User: The target is a bacterial protein containing a DUF1638 domain, and the binder is a 65-residue minibinder.

Target sequence: MKNKKSLISCPIFRDELEIVLPSDMDLNIHFMDQRIHTDARLMAQQLKMAVSTAGNSEISLLIGRDCHCEFSIIDFAKSINARTPQAKNCIEAILGPEETDRLQKNRTAIHTRGWMRMIRQSISFDGIIGDTIRIMLGYFERIVLLDYGVRPFSDEDILAYYDLLQVPIEIEQVKLDYFEGVLGRLLE

Starting binder: MSREALEAALRKIFDDEEDVERVLKFVKKNDISLPTIYFLIFILRIQLDKDELRHFMKSWVEKNQ

Folding the sequences together gives this model.
Amino acid sequence: MKNKKSLISCPIFRDELEIVLPSDMDLNIHFMDQRIHTDARLMAQQLKMAVSTAGNSEISLLIGRDCHCEFSIIDFAKSINARTPQAKNCIEAILGPEETDRLQKNRTAIHTRGWMRMIRQSISFDGIIGDTIRIMLGYFERIVLLDYGVRPFSDEDILAYYDLLQVPIEIEQVKLDYFEGVLGRLLE
Amino acid sequence: MSREALEAALRKIFDDEEDVERVLKFVKKNDISLPTIYFLIFILRIQLDKDELRHFMKSWVEKNQ
């Protein structure tokens, strides 16, 4: 038997990981708390705790470089001999730089199911966040939701998200082959 | 969450300390919590490059003074 592998992941990637990871892979996945996106101290705490829990396993970090953390995620990964993705952020990890740039043209934001959960949770936690988010997202002409063909968005889901954010929503059918490559290199 | 952490995050966006100070004053004046501004910086930084984010934040502060 090979050494146990541990993946410490931002919770944003839950849906993509479910789709692309082989069901028989011997991998421990540790999802961090969703609130790490609003708290650099919690990010640092959760990251240290997840690594401690992973023990002697080979550790991979699926965490965006742009996430708030009290310490350098890159330097931390080096200190524990953990692998990190080459992508700048979660969207680039999923789509790659070319598709990300193409879709983000003309004041377009890219959201995923993980983004929908993150934003809904943040707004439910603090109503001031909700009002401020709507003002800021008014910069965007549209939000593109990524659909992987496994769990399509219903009209009700789309209308509810539009009502929440007040930004027009479009669906983009995409494949996860880029993300599979990122994950394959991360877990070698 | 500390004011120092917000300052560090803003220095990744702005080269000019005067711009950092303007944003900090705006956040305080409008009673925007640290978790809120951290979250906004995070979600916007993924969708905008550094120049776009800097321009957006400067415009946002200027429009609401």

What is the site like?

Expert: It is largely helical and hydrophobic, including target W115, M118, I119, I133 and M136, with polar residues such as H37 and Q104 alongside. The binder presents mainly its third helix, supported by its fourth. All structures here, and all verdicts on whether binding rises, falls or holds, are computed rather than measured.

User: Binder R45 rests against target D66, and loop residue L48 against target Y139 and F140. Will R45→E/L48→H let the binder engage more strongly?

Expert: No, less strongly, by prediction. E45 hydrogen-bonds to target H68 instead, while H48 keeps both aromatic neighbors. Placing a negative charge near D66 may hurt, as may making position 48 more polar.

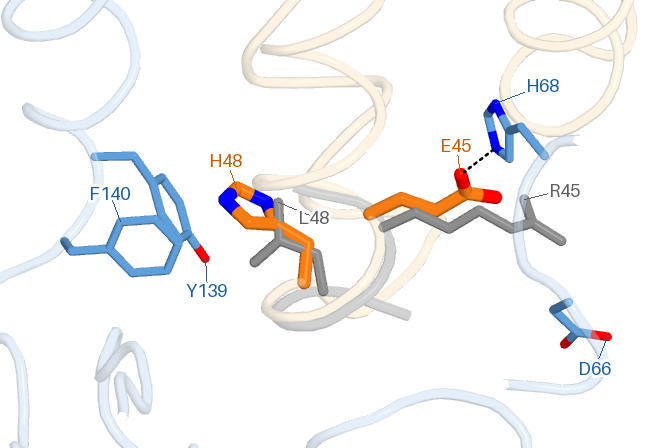
R45→E/L48→H near target D66, H68, Y139 and F140, with old side chains gray, new ones orange and target residues blue. Throughout, dashed lines are the polar contacts of just the one model drawn; the description keeps to bonds found in a majority of the models.

User: In the third helix, I43 touches target W115. Is I43→M/L48→Y beneficial, detrimental or neutral?

Expert: Strongly detrimental in the model. M43 also reaches target I119 and L137, and Y48 keeps leucine's partners, but binder T36 and L40 lose target I129 and T132, respectively. The larger side chains may shift the helix.

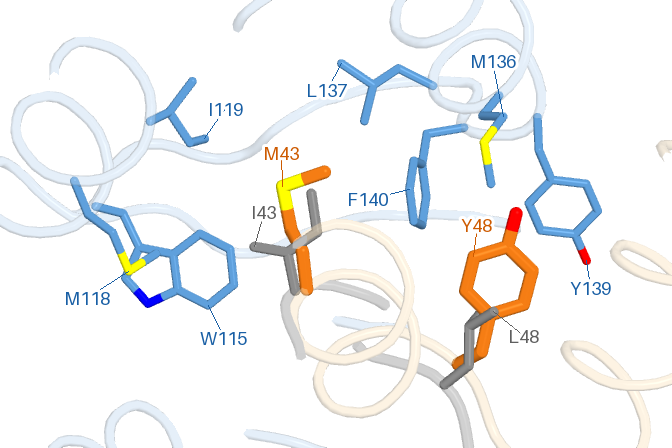
I43→M/L48→Y among target W115, I119, L137, Y139 and F140.

User: L40 lies against target T132, I133 and M136. I46 meets target N89, I91 and W115, and its backbone hydrogen-bonds to Q104. Would you keep L40→P/I46→M or drop it?

Expert: Drop it; predicted binding suffers. P40 retains its partners, but proline lacks the backbone NH that a helix relies on. M46 also loses target I91. Either could be responsible.

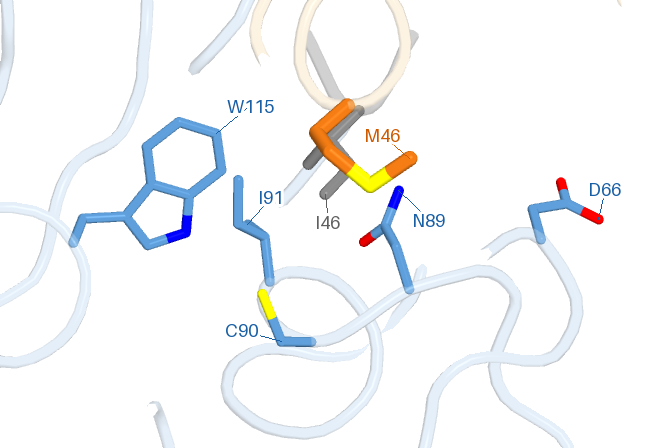
I46→M beside target N89, I91 and W115.

User: Binder I41 only grazes target H68. Will pairing it with another swap at 46, in I41→L/I46→F, strengthen binding?

Expert: No, it is expected to weaken. L41 has no lasting contact, and F46 picks up target C67 and C90 but loses I91. The ring may be too bulky to sit where isoleucine does.

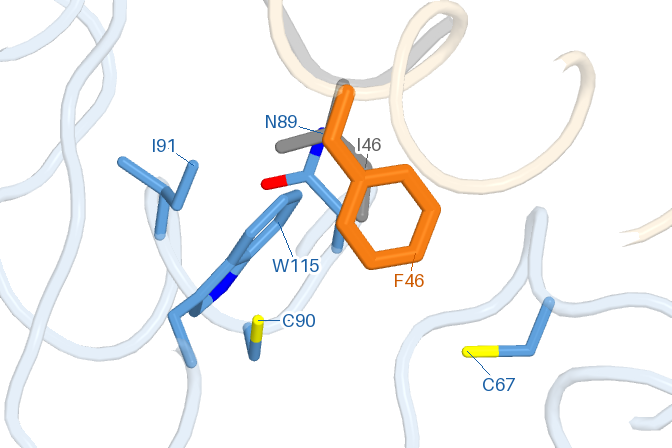
I46→F beside target C67, N89, C90, I91 and W115.

User: Binder Y38 leans on target H68, with a backbone hydrogen bond between them. How would you label Y38→V/I41→S?

Expert: Detrimental, as computed. V38 touches target T38 and H68 without that bond, and S41 still only brushes H68. Both new residues are smaller and less inclined to form helices, which may loosen this stretch.

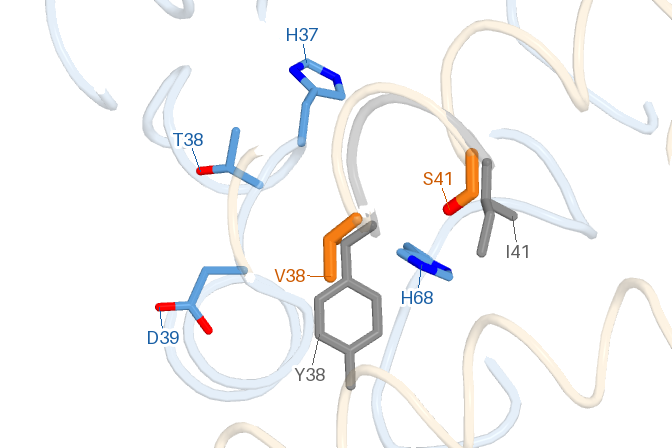
Y38→V/I41→S near target H37, T38 and H68.

User: T36 contacts target I129, and L44 sits on target M136 and F140. Keep or drop T36→S/L44→Y?

Expert: Drop it; modelled binding falls. Y44 keeps its partners and hydrogen-bonds to the backbone of target M136 and L137, while S36 loses I129. The new bonds may not repay the lost contact or the burial of a polar group.

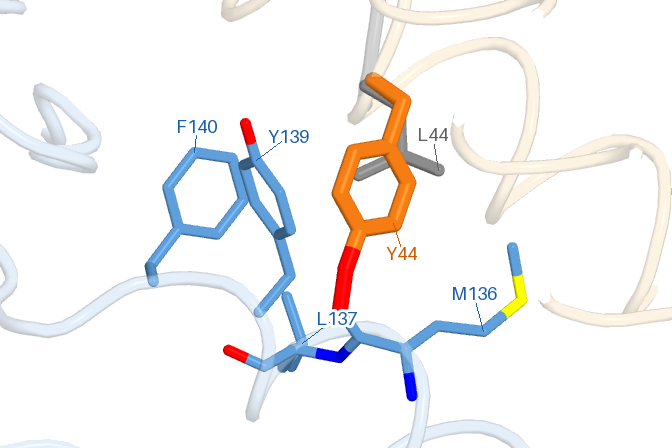
L44→Y beside target M136, L137 and F140.

User: Binder P35 skims target T38. Will P35→F/L48→G give a tighter hold?

Expert: No, a looser one is predicted. F35 settles against target T38 and F125, but G48 all but leaves Y139 and F140, and binder I46 loses target I91. Removing leucine's side chain plausibly costs more than the new ring supplies.

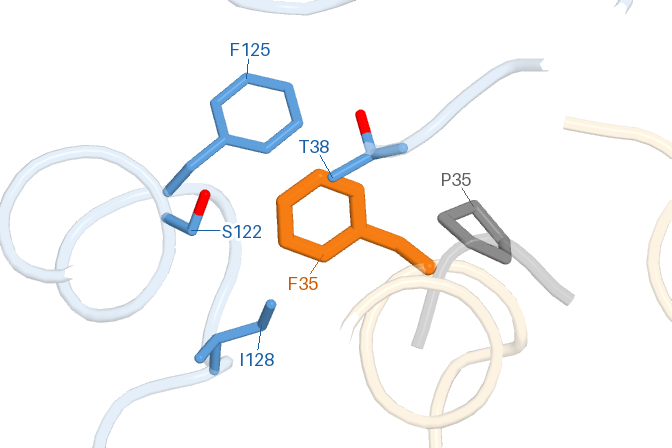
P35→F near target T38 and F125.

User: A9, in the first helix, hardly reaches target H68. F56, in the fourth, covers target M136 and Y139. Which label fits A9→K/F56→Q?

Expert: Neutral, by prediction, so the parent sequence stays. K9 remains marginal, while Q56 keeps both partners and hydrogen-bonds to the M136 backbone. Position 56 apparently doesn't require an aromatic ring.

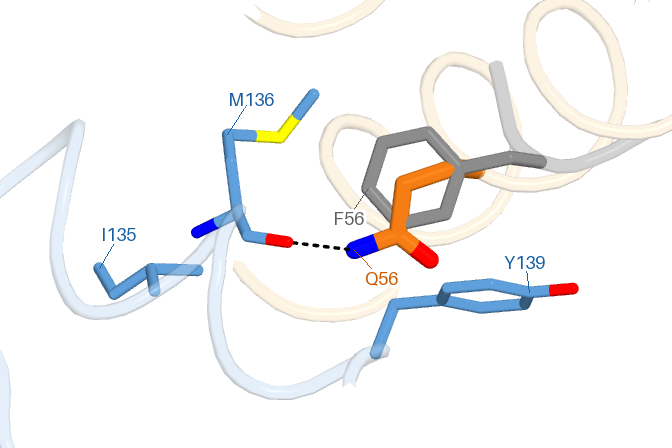
F56→Q beside target M136 and Y139.

User: Would you keep L40→I/L48→F, which replaces the leucines touching target M136 and F140, respectively?

Expert: Drop it; computed binding suffers badly. I40 retains target T132 but loses I133 and M136, whereas F48 keeps the same neighbors. Isoleucine branches closer to the backbone and may lack leucine's reach, though the ring at 48 could share the blame.

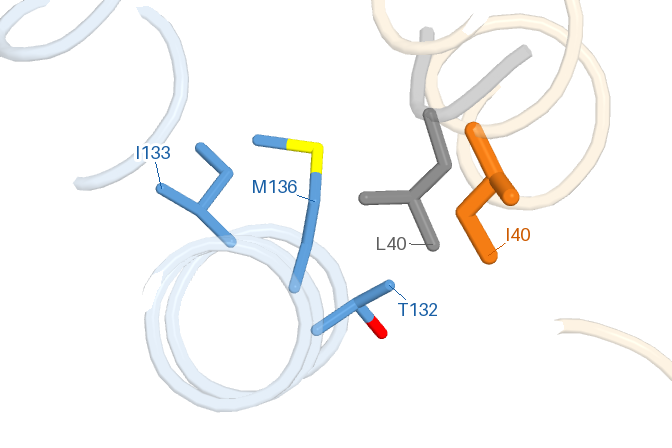
L40→I near target T132, I133 and M136.

User: K12, in the first helix, has no consistent target contact, and F56 still rests on target M136 and Y139. Will K12→L/F56→H engage more strongly?

Expert: Yes, more strongly in the model, and this becomes the parent sequence. L12 meets target C69, and H56 keeps both partners while hydrogen-bonding to the M136 backbone. Binder Y38 also gains target H37, and binder E52 bonds to Y139. Glutamine made the same backbone bond with no net gain, so L12's hydrophobic contact may matter, but neither swap is isolated.

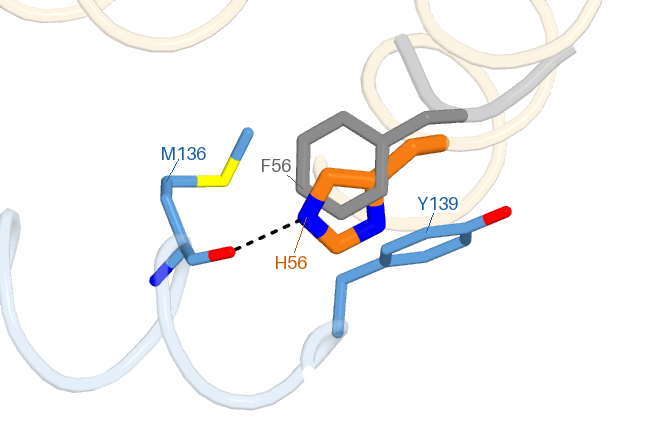
F56→H beside target M136 and Y139.

User: Binder M1 brushes the target around D39. Binder F39 nestles among target H37, T38, M118, I119, S122 and I133. What label does M1→F/F39→Y get?

Expert: Detrimental, with a large predicted loss. F1 makes only glancing contact, and Y39 trades target I119 for I128. Its hydroxyl gains no hydrogen bond to the target and probably suits this crowded, largely hydrophobic pocket poorly.

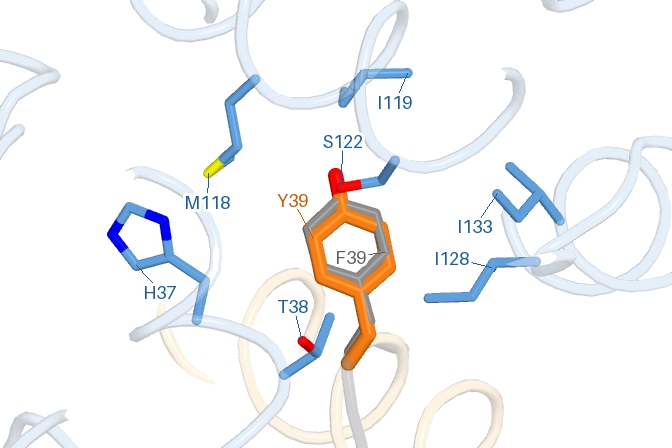
F39→Y among target H37, T38, M118, I119, S122, I128 and I133.

User: F42 contacts target H37, C67 and M118, and I43 contacts target W115. Keep or drop F42→V/I43→A?

Expert: Drop it; binding is expected to decline. V42 loses all those partners and touches target H68 instead, while A43 still meets W115. Shrinking both side chains probably leaves the middle of the interface underfilled.

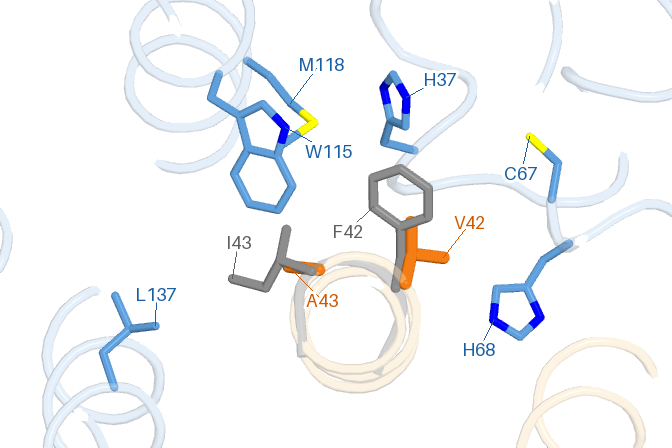
F42→V/I43→A near target H37, C67, H68, W115 and M118.

User: Binder D31 is in a loop with no regular target contact, and L44 sits on target M136 and F140. Will D31→N/L44→H bind more strongly?

Expert: No, less strongly, as modelled. N31 likewise makes no steady contact. H44 keeps its neighbors and hydrogen-bonds to the M136 backbone. As with tyrosine, that bond comes without a gain, suggesting this spot prefers a nonpolar side chain.

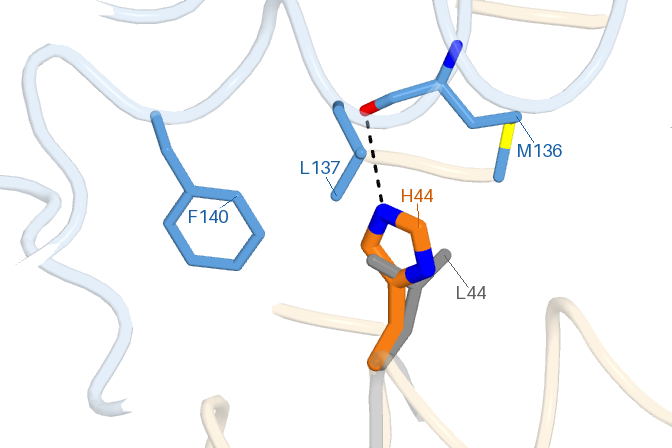
L44→H beside target M136, L137 and F140.

User: I13, in the first helix, makes no lasting target contact, while I46 sits against target N89, I91 and W115. Is I13→V/I46→V beneficial, detrimental or neutral?

Expert: Beneficial, by prediction, so both swaps join the parent sequence. V46 keeps those partners and the backbone bond to Q104, and V13 stays off the target. Binder S33 gains a hydrogen bond to the target's G127 backbone, though binder Q47 loses W115 and E52 loses Y139. Valine may fit more comfortably at 46, but the contacts don't clearly explain the gain.

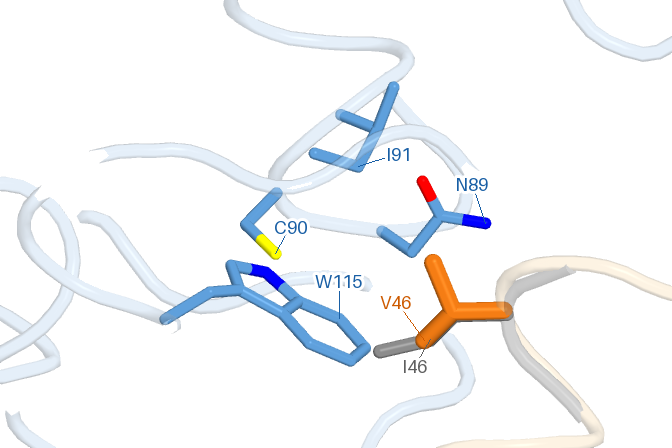
I46→V beside target N89, I91 and W115.

User: A9 now touches target C69. Q47 hydrogen-bonds to target Q104 and the I110 backbone, and lies against A109, I110 and F140. Would you keep A9→T/Q47→L?

Expert: Drop it; predicted binding weakens. T9 loses C69. L47 touches target A109, W115 and F140 but cannot make glutamine's hydrogen bonds, probably leaving polar target groups without a partner.

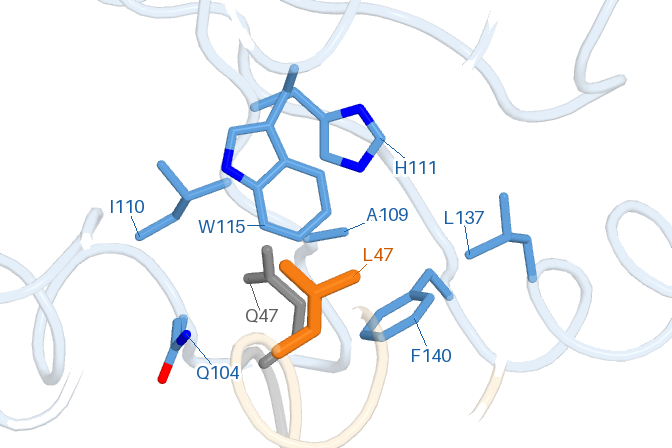
Q47→L near target Q104, A109, I110, W115 and F140.

User: F39 fills the pocket around target M118, I119 and I133, and I43 rests on target W115. Will F39→K/I43→Y improve engagement?

Expert: No, computed binding is far weaker. K39 forms a salt bridge with target D126 but keeps only T38 of its former partners. Y43 hydrogen-bonds to target H111 and reaches more neighbors, while binder S33 and T36 lose their bonds to the target backbone. Emptying the pocket and crowding position 43 likely outweigh the additions.

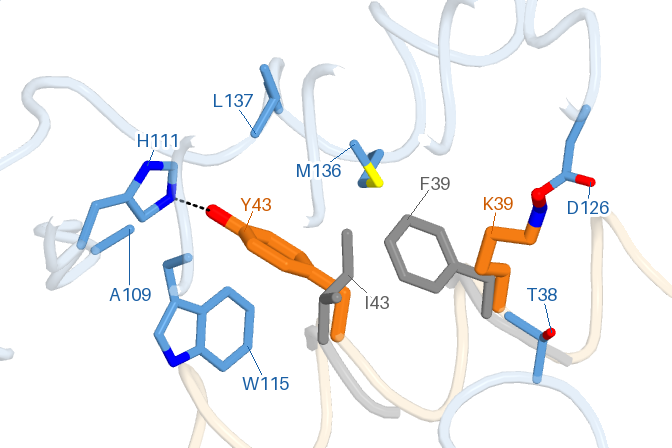
F39→K/I43→Y near target T38, H111, W115, D126, M136 and L137.

User: Which design comes out best overall?

Expert: The one carrying K12→L/I13→V/I46→V/F56→H. It is predicted to bind far better than the start, with a confidently modelled interface.

Final binder: MSREALEAALRLVFDDEEDVERVLKFVKKNDISLPTIYFLIFILRVQLDKDELRHHMKSWVEKNQ

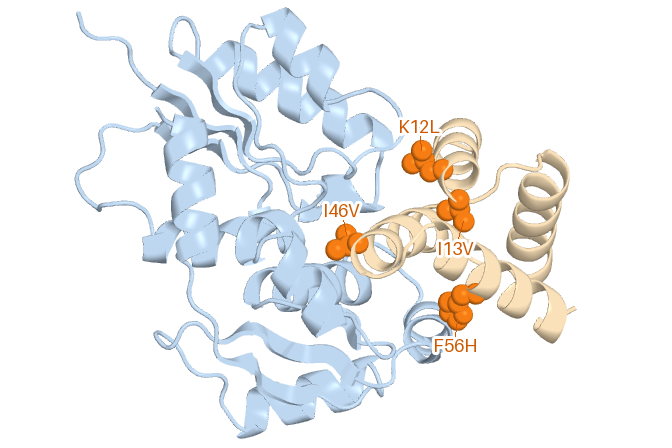
The whole final complex, with the target pale blue, the binder pale orange and side chains that differ from the start as orange spheres.

User: What does this target want from a binder?

Expert: The predictions favor a closely fitted, mostly hydrophobic third helix, although paired swaps make each position's preference an inference. On the binder, that means phenylalanine at 39 for the pocket around target M118 and I119, and at 42 against H37 and C67. It means leucines at 40, 44 and 48 along target M136, Y139 and F140, with isoleucine at 43 and a compact valine at 46 against W115.

Polar groups are favored at particular spots: binder Q47 bonding to target Q104 and the I110 backbone, R45 near D66, and H56 at the M136 backbone. Around the edge, binder L12 on target C69, Y38 by H37 and W60 on T132 and M136 extend the contact.

The predictions discourage a hydroxyl or charge at 39, proline or isoleucine at 40, polar rings at 44, larger side chains at 43 and 46, shrinking 42 and 43 together, and removing the amide at 47. Every variant replacing L48 also fares worse. Extra contacts or hydrogen bonds alone are a poor guide, since several variants gain them and still lose predicted binding.